# A nanobody against a GGDEF domain-containing protein

The target is a GGDEF domain-containing protein from *Halarsenatibacter silvermanii*.

Target sequence: MADIGKDIETSAEKSTEKLNKSGKDKLKTALSMEINRSMRADLSFTLMKIYLPQNLEQEEMRSVKDNITGKIRSIDQIYFLAENIYAFLLPLTDLEGSEVFLDKMKTIVEDNTSLEKESVEREFIIFPQDVVEEDNASPQKQSEYREKMIENIDLE

Starting nanobody, numbered sequentially along the chain: QVQLQESGGGLVQPGGSLRLSCIASGRTSTLNYMGWFRQVPGKERTFVSGIRLPPGKTYYVNSVKGRFTISRDRAKNTVYLQMNSLKPEDTAVYYCAAGRGRSSPDYWGQGTQVTVSS

Predicted complex (target, then binder):
């Protein structure tokens, strides 16, 4: 019985670890593509991370995940970096759009858990506003912009 | 818009301690980072310490490591800088700063004077 229990816990831990790594790798690839697209179109996008408290019940976490996934736009991308950490790529989204999206996410959490909106923490960074210092984004600096976004939102 | 208000500056002898506070108000939901810079007259502001609001990772310039500690009270939207073992070289105006990226703060406080003198 103890050996079976430990095997189950070990398998769950490995599955969670693999999901986190896969989510980060997929996000980094998608980030490169979105920078390229947004530079060509002269448009903004937002990269956002949302943090939930780690002590939520598994059923509440699942409910939040399902409701968030069902309520984002078809052009939005969601990545699961940990059970309590979600990342979003939000095309066509500037600072005001980011605030609207954040409030929507906080509302979903409040509606589906015992948490208040203030329990939801976040960080986000906006391309090009937060990473391009010159008047126009340079295609030669695309890797530099990507790394700046990764560093500023702690995706390493 | 975000407003930052510092407090806690003053005159202290070498080896002494001060605790600076910075209260953020307004659209604080747009902030990833809060921190402290300092400025000696005639020179540019220089980074002292910073904190990522989540997950709470902290950063320090080498000259203050081990002496200064940055922390936050999430409920009060307040960041603190505990300054111990103060030296005359720490004399400056200390500014609270905040924004989304560390390299270019979007918001600044008015500053609070710290003077370390016998």
């Amino acid at each position: 019985m103890a050996d079976i229990g430990k095997d189950i816990e070990t398998s769950a831990e490995k599955s969670t670890e693999k999901l986190n790594k896969s989510g980060k790798d997929k996000l980094k690839t998608a980030l490169s593509m979105e920078i390229n697209r947004s530079m060509r179109a002269d448009l903004s996008f937002t990269l956002m991370k949302i943090y939930l408290p780690q002590n939520l019940e598994q059923e509440e976490m699942r409910s939040v995940k399902d409701n968030i996934t069902g309520k984002i736009r078809s052009i939005d991308q969601i990545y699961f970096l940990a059970e309590n950490i979600y990342a979003f790529l939000l095309p066509l989204t500037d600072l005001e759009g980011s605030e609207v999206f954040l409030d929507k996410m906080k509302t979903i959490v409040e509606d589906n858990t015992s948490l208040e909106k203030e329990s939801v923490e976040r960080e986000f960074i906006i391309f090009p506003q937060d990473v391009v210092e010159e008047d126009n984004a340079s295609p030669q600096k695309q890797s530099e912009y990507r790394e700046k976004m990764i560093e500023n939102i702690d995706l390493e | 818009q975000v407003q930052l208000q510092e407090s806690g500056g003053g005159l202290v002898q070498p080896g002494g301690s001060l605790r600076l506070s910075c209260i953020a108000s307004g659209r604080t939901s747009t902030l990833n980072y809060m921190g402290w810079f300092r400025q000696v007259p005639g020179k540019e502001r220089t980074f002292v310490s910073g904190i990522r609001l989540p997950p709470g990772k902290t950063y320090y310039v080498n000259s203050v490591k081990g002496r200064f500690t940055i922390s936050r009270d999430r409920a009060k939207n307040t960041v603190y800088l505990q300054m111990n073992s103060l030296k005359p070289e720490d004399t400056a105006v200390y500014y609270c700063a905040a924004g989304r990226g560390r390299s270019s703060p979007d918001y600044w406080g008015q500053g609070t004077q710290v003077t370390v003198s016998s």

All structures and effects on binding described here come from computer prediction, not from laboratory measurement.

## CDR1 and the outer loops

The first variant carries Thr30→Ser + Leu31→Ile in the nanobody's CDR1. Thr30 rests against target Leu95, Glu99 and Phe124, and Leu31 makes a backbone hydrogen bond to target Arg122. When binding is modelled, the result is parity with the parent, the best design so far, which is retained. Ser30 only grazes its neighbours, while Ile31 keeps the bond, as suits a main-chain interaction. Nanobody Arg27 now packs against target Glu99, perhaps offsetting the lost contact.

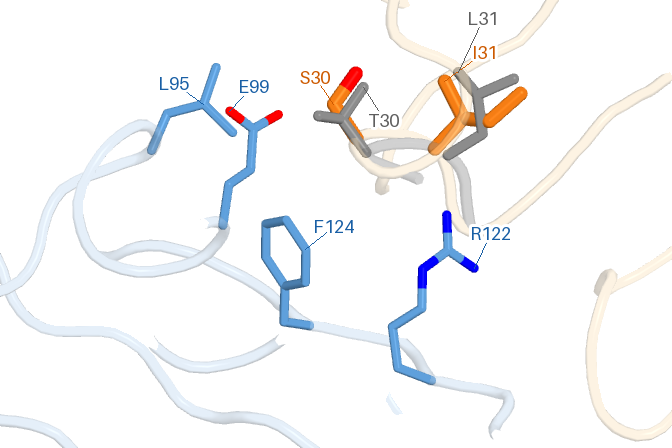
Thr30→Ser + Leu31→Ile beside target Leu95, Glu99, Arg122 and Phe124, with old side chains gray, new ones orange and target residues blue. Each close-up shows one of several predicted models, with close polar atoms joined by dashes; the text follows the consensus of the predictions, so the two can differ.

Leu53→Ser + Arg100→Tyr alters CDR2 and CDR3. Leu53 just brushes target Glu121, whereas Arg100 lies against target Phe124 and forms a salt bridge with Asp130. The pair greatly weakens predicted binding. No reliable pose emerges, so new contacts cannot be read. Arg100 has more to lose, but this variant cannot separate the two mutations.

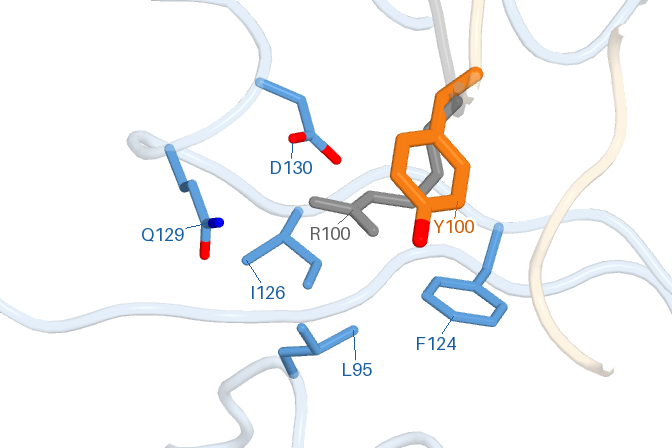
Arg100→Tyr, overlaid on the parent's pose, near target Phe124, Ile126 and Asp130.

Given Arg100→Tyr alone, replacing the same partner of target Phe124 and Asp130, the variant is expected to fall far short of the parent. Again the pose is uncertain, so this mutation suffices for the damage. Tyrosine offers a packing surface but no positive charge, which suggests that the salt bridge matters.

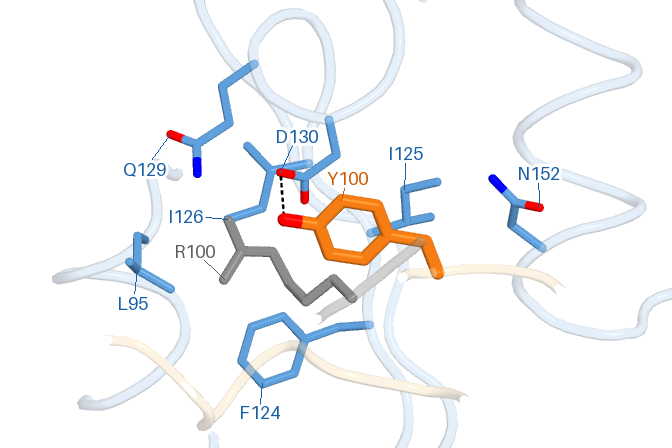
Arg100→Tyr among target Phe124, Ile126, Asp130 and Asn152.

Thr28→Leu + Leu31→Val changes two CDR1 residues that make backbone hydrogen bonds to target Arg122. The computed result is binding on a par with the parent, which stays. Leu28 preserves its bond, Val31 retains only a light touch, and nanobody Lys57 gains a salt bridge with target Asp154. Side-chain identity appears to matter little at these two positions.

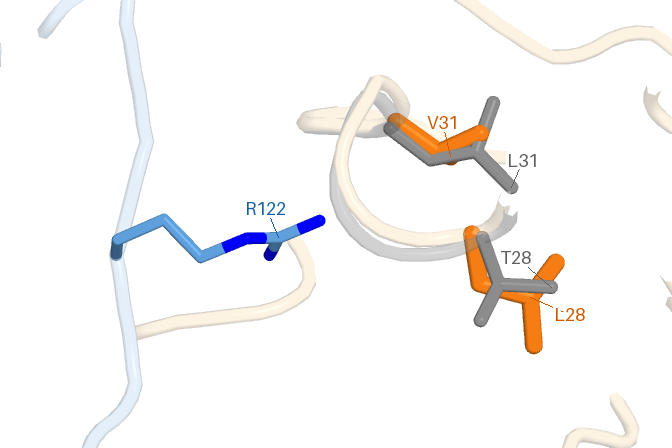
Thr28→Leu + Leu31→Val next to target Arg122.

## Polar contacts around the target's Glu123 and Asp130

In Asn32→Asp + Arg102→Leu, the CDR1 asparagine packs against target Glu123 and hydrogen-bonds to the backbone of Phe124, while the CDR3 arginine scarcely reaches target Asn152. These mutations sharply weaken predicted binding and leave no dependable pose. Aspartate would put a negative charge beside Glu123 and remove an amide hydrogen-bond donor, a plausible cause, although Leu102 may contribute.

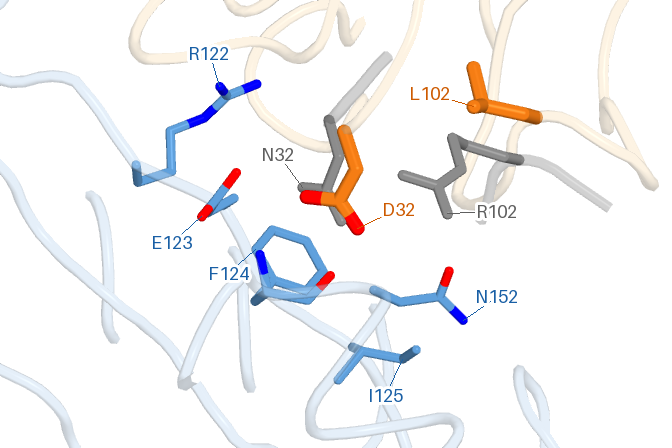
Asn32→Asp + Arg102→Leu, overlaid on the parent's pose, near target Glu123, Phe124 and Asn152.

With Arg100→Val, a short branched side chain replaces the one spanning target Phe124 and Asp130. The variant is expected to bind far less well than the parent, and it cannot be placed with confidence. A small hydrophobic residue thus serves no better than an aromatic one, probably because neither supplies arginine's long reach to a charged partner.

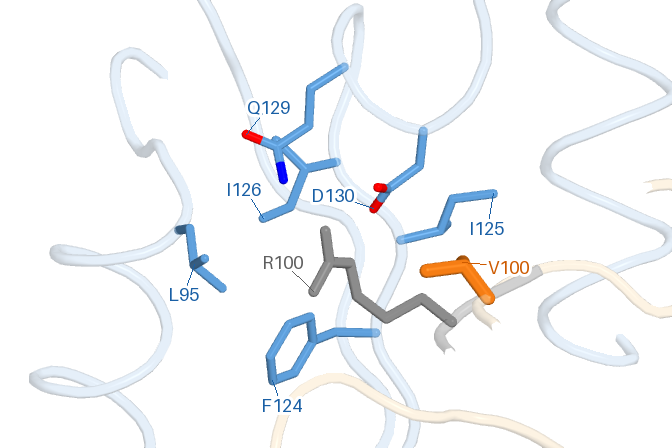
Arg100→Val beside target Phe124, Ile126 and Asp130.

Arg102→Gly removes the CDR3 side chain that lightly touches target Asn152. Modelled binding matches that of the parent, and the mutation is not kept. Gly102 forms a backbone-to-backbone hydrogen bond with target Asp130, and nanobody Ser103 bonds to target Glu133. This arginine is dispensable in this setting, so Asn32→Asp becomes the likelier culprit in the earlier pair.

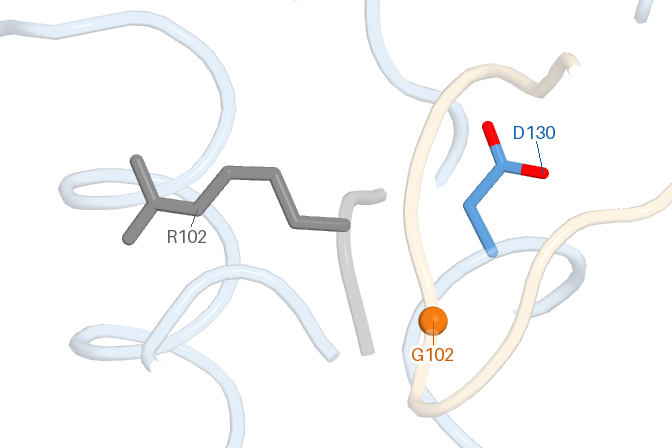
Arg102→Gly near target Asp130, with the parent overlaid on the variant's pose.

Asn32→Ile + Arg52→Ala changes both nanobody residues that engage target Glu123. Asn32 also bonds to the target's Phe124 backbone; Arg52, in CDR2, makes a salt bridge to Glu123, bonds to the Asn152 backbone and packs against Asp154. The pair greatly weakens predicted binding, with no trustworthy pose. Neither new side chain can form hydrogen bonds, a likely reason, though their shares are unknown.

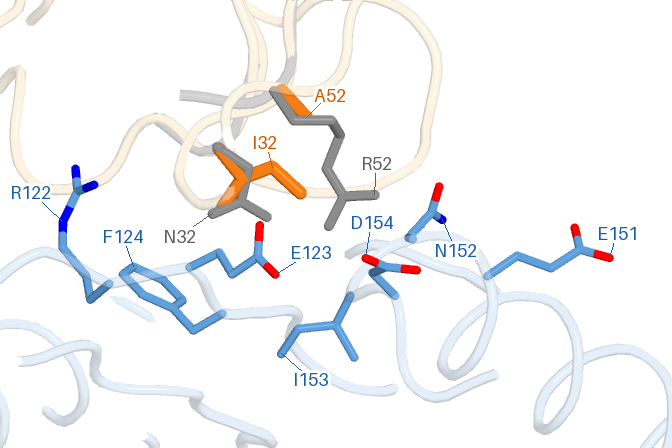
Asn32→Ile + Arg52→Ala, overlaid on the parent's pose, near target Glu123, Phe124, Asn152 and Asp154.

## The two sides of the target's Phe124

Thr30→Trp + Arg100→His replaces two nanobody residues that touch target Phe124, the first also meeting Leu95 and Glu99, the second Asp130. The variant is expected to fall well below the parent, and its placement is unresolved. Histidine is shorter than arginine and mostly uncharged, which could explain the loss regardless of the tryptophan.

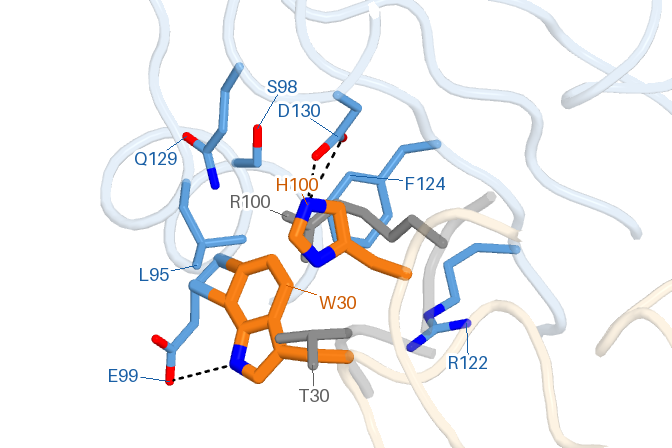
Thr30→Trp + Arg100→His among target Leu95, Glu99, Phe124 and Asp130.

Thr30→Met + Arg52→Ser lengthens the side chain facing target Leu95, Glu99 and Phe124, and shortens the one bridging to target Glu123. The computed result is a loss relative to the parent, again without a firm pose. Serine lacks the charge and reach for Arg52's network, but an effect of methionine cannot be excluded.

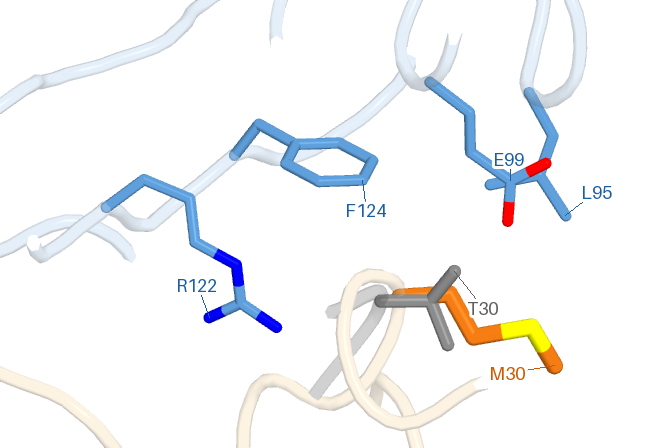
Thr30→Met beside target Leu95, Glu99, Arg122 and Phe124.

## CDR2 and the flanking loops

Pro54 in CDR2 packs against target Tyr51, Glu121, Arg122 and Glu123. Pro54→Leu weakens predicted binding. Leucine touches the same four residues, nanobody Tyr33 gains packing on target Asn152, and Arg52 adds hydrogen bonds to target Tyr51 and the Ile153 backbone. However, framework Arg72 loses its salt bridge to target Glu121. The contacts do not clearly explain the decline; proline's rigidity may help shape the loop.

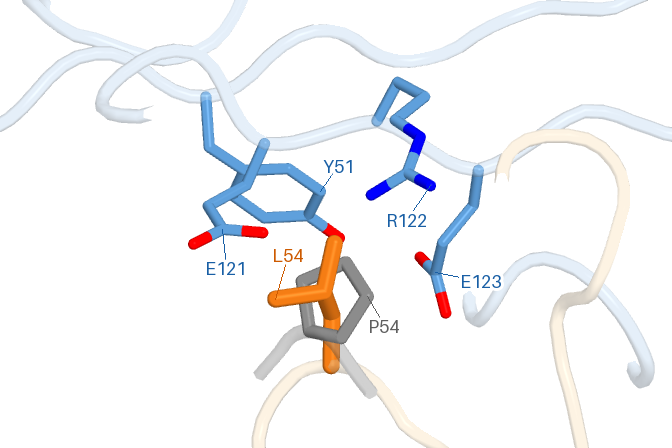
Pro54→Leu against target Tyr51, Glu121, Arg122 and Glu123.

Ser29→Ile + Thr30→Tyr enlarges adjacent CDR1 residues. Ser29 makes a backbone hydrogen bond to target Arg122, and Thr30 meets target Leu95, Glu99 and Phe124. The variant is expected to bind far less well than the parent and has no convincing pose. Every enlargement at position 30 has accompanied a loss, which hints at limited room, but none is tested alone.

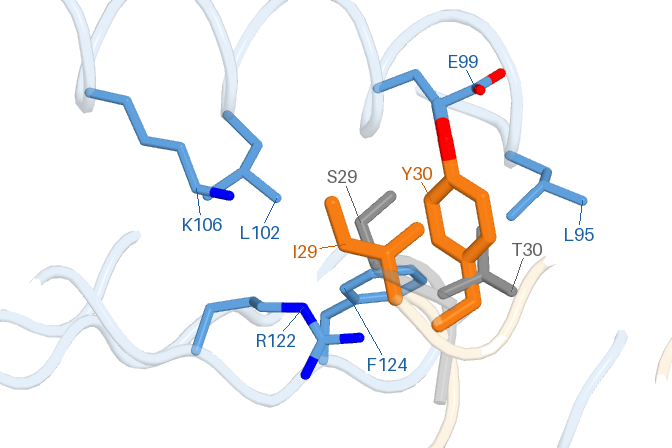
Ser29→Ile + Thr30→Tyr near target Leu95, Glu99, Leu102, Arg122 and Phe124.

Pro55→Tyr + Ser103→Arg alters a CDR2 residue that skims target Tyr51 and a CDR3 residue with no stable contact. The modelled result is a gain, and this variant becomes the parent. Tyr55 packs against target Tyr51 and hydrogen-bonds to Asn84, while Arg103 forms a salt bridge with target Glu151. Nanobody Arg52 also bonds to Tyr51, though Pro54 loses its packing on target Glu121 and Arg122. Either mutation could supply the benefit, since each gives a little-used position a complementary partner.

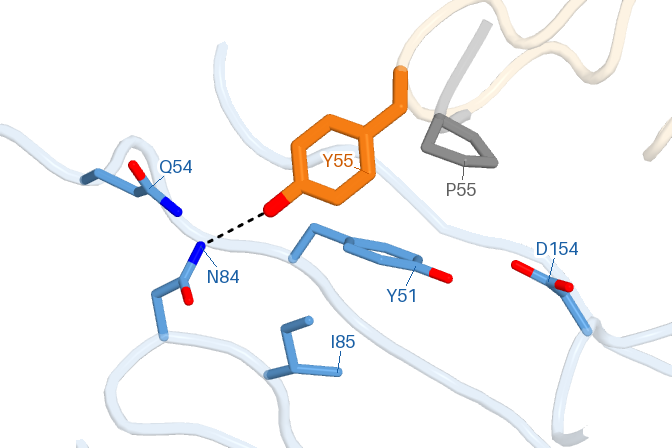
Pro55→Tyr near target Tyr51, Asn84 and Asp154.

## Contacts with the target's helices

Tyr33→Ser + Arg100→His is built on this new parent. CDR1 Tyr33 packs against target Asn152 and bonds to its backbone, and Arg100 still engages target Phe124 and Asp130. The mutations severely weaken predicted binding and give no reliable pose. Given the other results at position 100, the importance of Tyr33 cannot be judged.

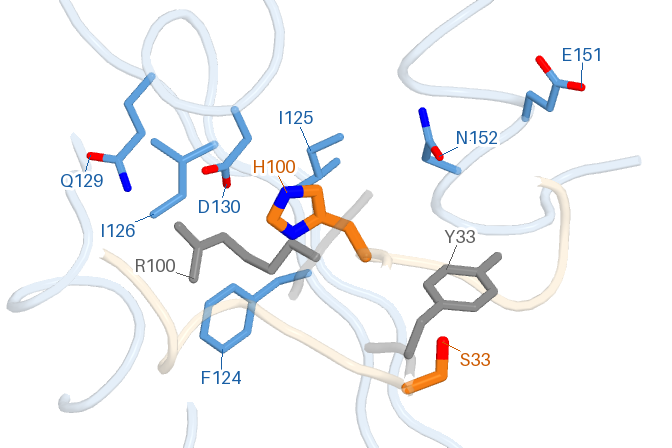
Tyr33→Ser + Arg100→His near target Phe124, Asp130, Glu151 and Asn152.

Arg100→Asn + Gly101→Ser replaces the partner of target Phe124 and Asp130, along with a CDR3 glycine in faint contact with target Asn152. The variant is expected to fall far short of the parent, and its pose is undetermined. A neutral polar residue seems unable to stand in for arginine, while the serine's effect remains hidden.

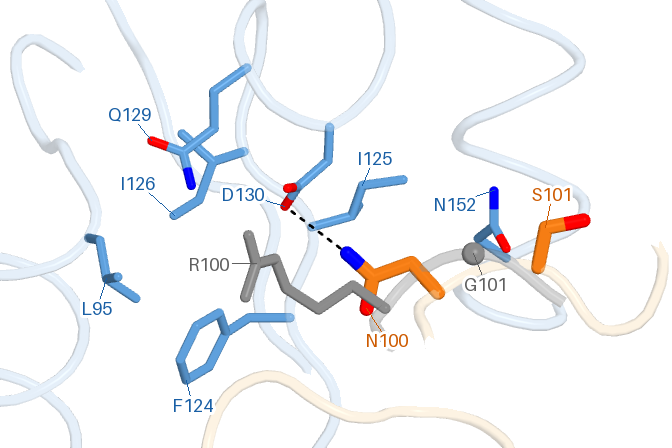
Arg100→Asn + Gly101→Ser among target Phe124, Asp130 and Asn152.

Ser29→Phe + Tyr55→Thr changes the CDR1 residue whose backbone bonds to target Arg122 and the CDR2 residue contacting target Tyr51 and Asn84. The computed result is a gain over the parent, and both mutations are carried forward. Phe29 packs against target Leu95, Glu99, Leu102 and Phe124, as nanobody Thr30 gives up its packing on Glu99. Thr55 still meets Tyr51 but lacks the Asn84 bond. Covering a largely hydrophobic patch between helix and strand is the likely benefit, although Phe29 is not tested alone.

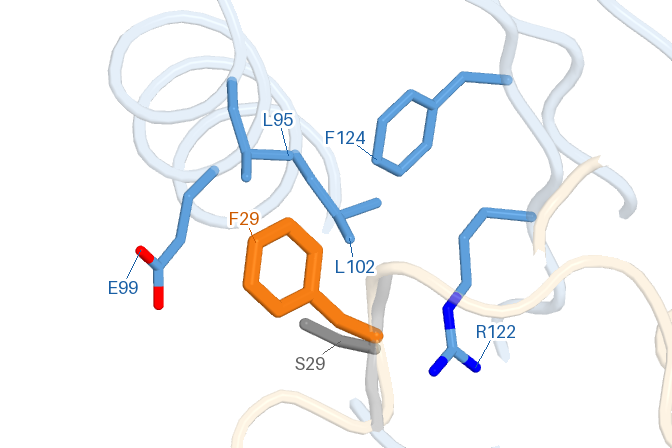
Ser29→Phe beside target Leu95, Glu99, Leu102, Arg122 and Phe124.

Gly101→Val adds a side chain where CDR3 only grazes target Asn152. It strengthens predicted binding and is kept. Val101 packs against target Asp130 and Asn152, probably filling space that glycine leaves empty, and it may also stiffen the loop beside Arg100.

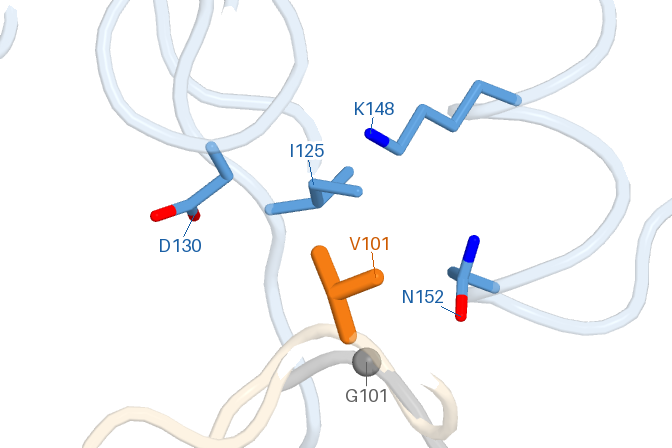
Gly101→Val among target Ile125, Asp130, Lys148 and Asn152.

## The assembled interface

The best design carries Ser29→Phe + Pro55→Thr + Gly101→Val + Ser103→Arg. It is predicted to bind far better than the starting nanobody, with a confidently modelled interface.

Final sequence: QVQLQESGGGLVQPGGSLRLSCIASGRTFTLNYMGWFRQVPGKERTFVSGIRLPTGKTYYVNSVKGRFTISRDRAKNTVYLQMNSLKPEDTAVYYCAAGRVRRSPDYWGQGTQVTVSS

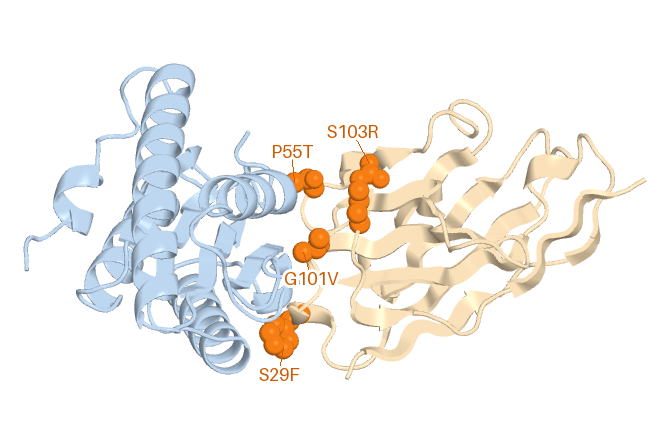
The final complex, with the target pale blue, the nanobody pale orange and side chains that differ from the start as orange spheres.

The predictions favor a binder that follows the target's strand from Glu121 to Phe124. Nanobody Thr28 and Phe29 make backbone hydrogen bonds to target Arg122, while Asn32 bonds to the Phe124 backbone, a role that appears to call for a neutral amide.

Positive side chains suit the target's acidic residues. Arg100, bridging to target Asp130 while lying on Phe124, has the strongest support. Nanobody Arg52 pairs with target Glu123 and Asp154, Arg27 with Glu99, and framework Arg74 with Glu121. In the final model, Arg102 takes over from Arg103 as the partner of target Glu151.

Around these contacts, the predictions favor well-placed packing: an aromatic ring at nanobody position 29 against target Leu102 and Phe124, valine at 101 beside target Asp130 and Asn152, and proline at 54 with threonine at 55 against target Tyr51. Nanobody positions 28 and 31 tolerate the changes tried.

The mutations to avoid, on these predictions, are replacements of Arg100 and leucine at position 54. Losing Asn32 or Arg52, or enlarging Thr30, also looks unfavorable, although that evidence comes only from paired mutations.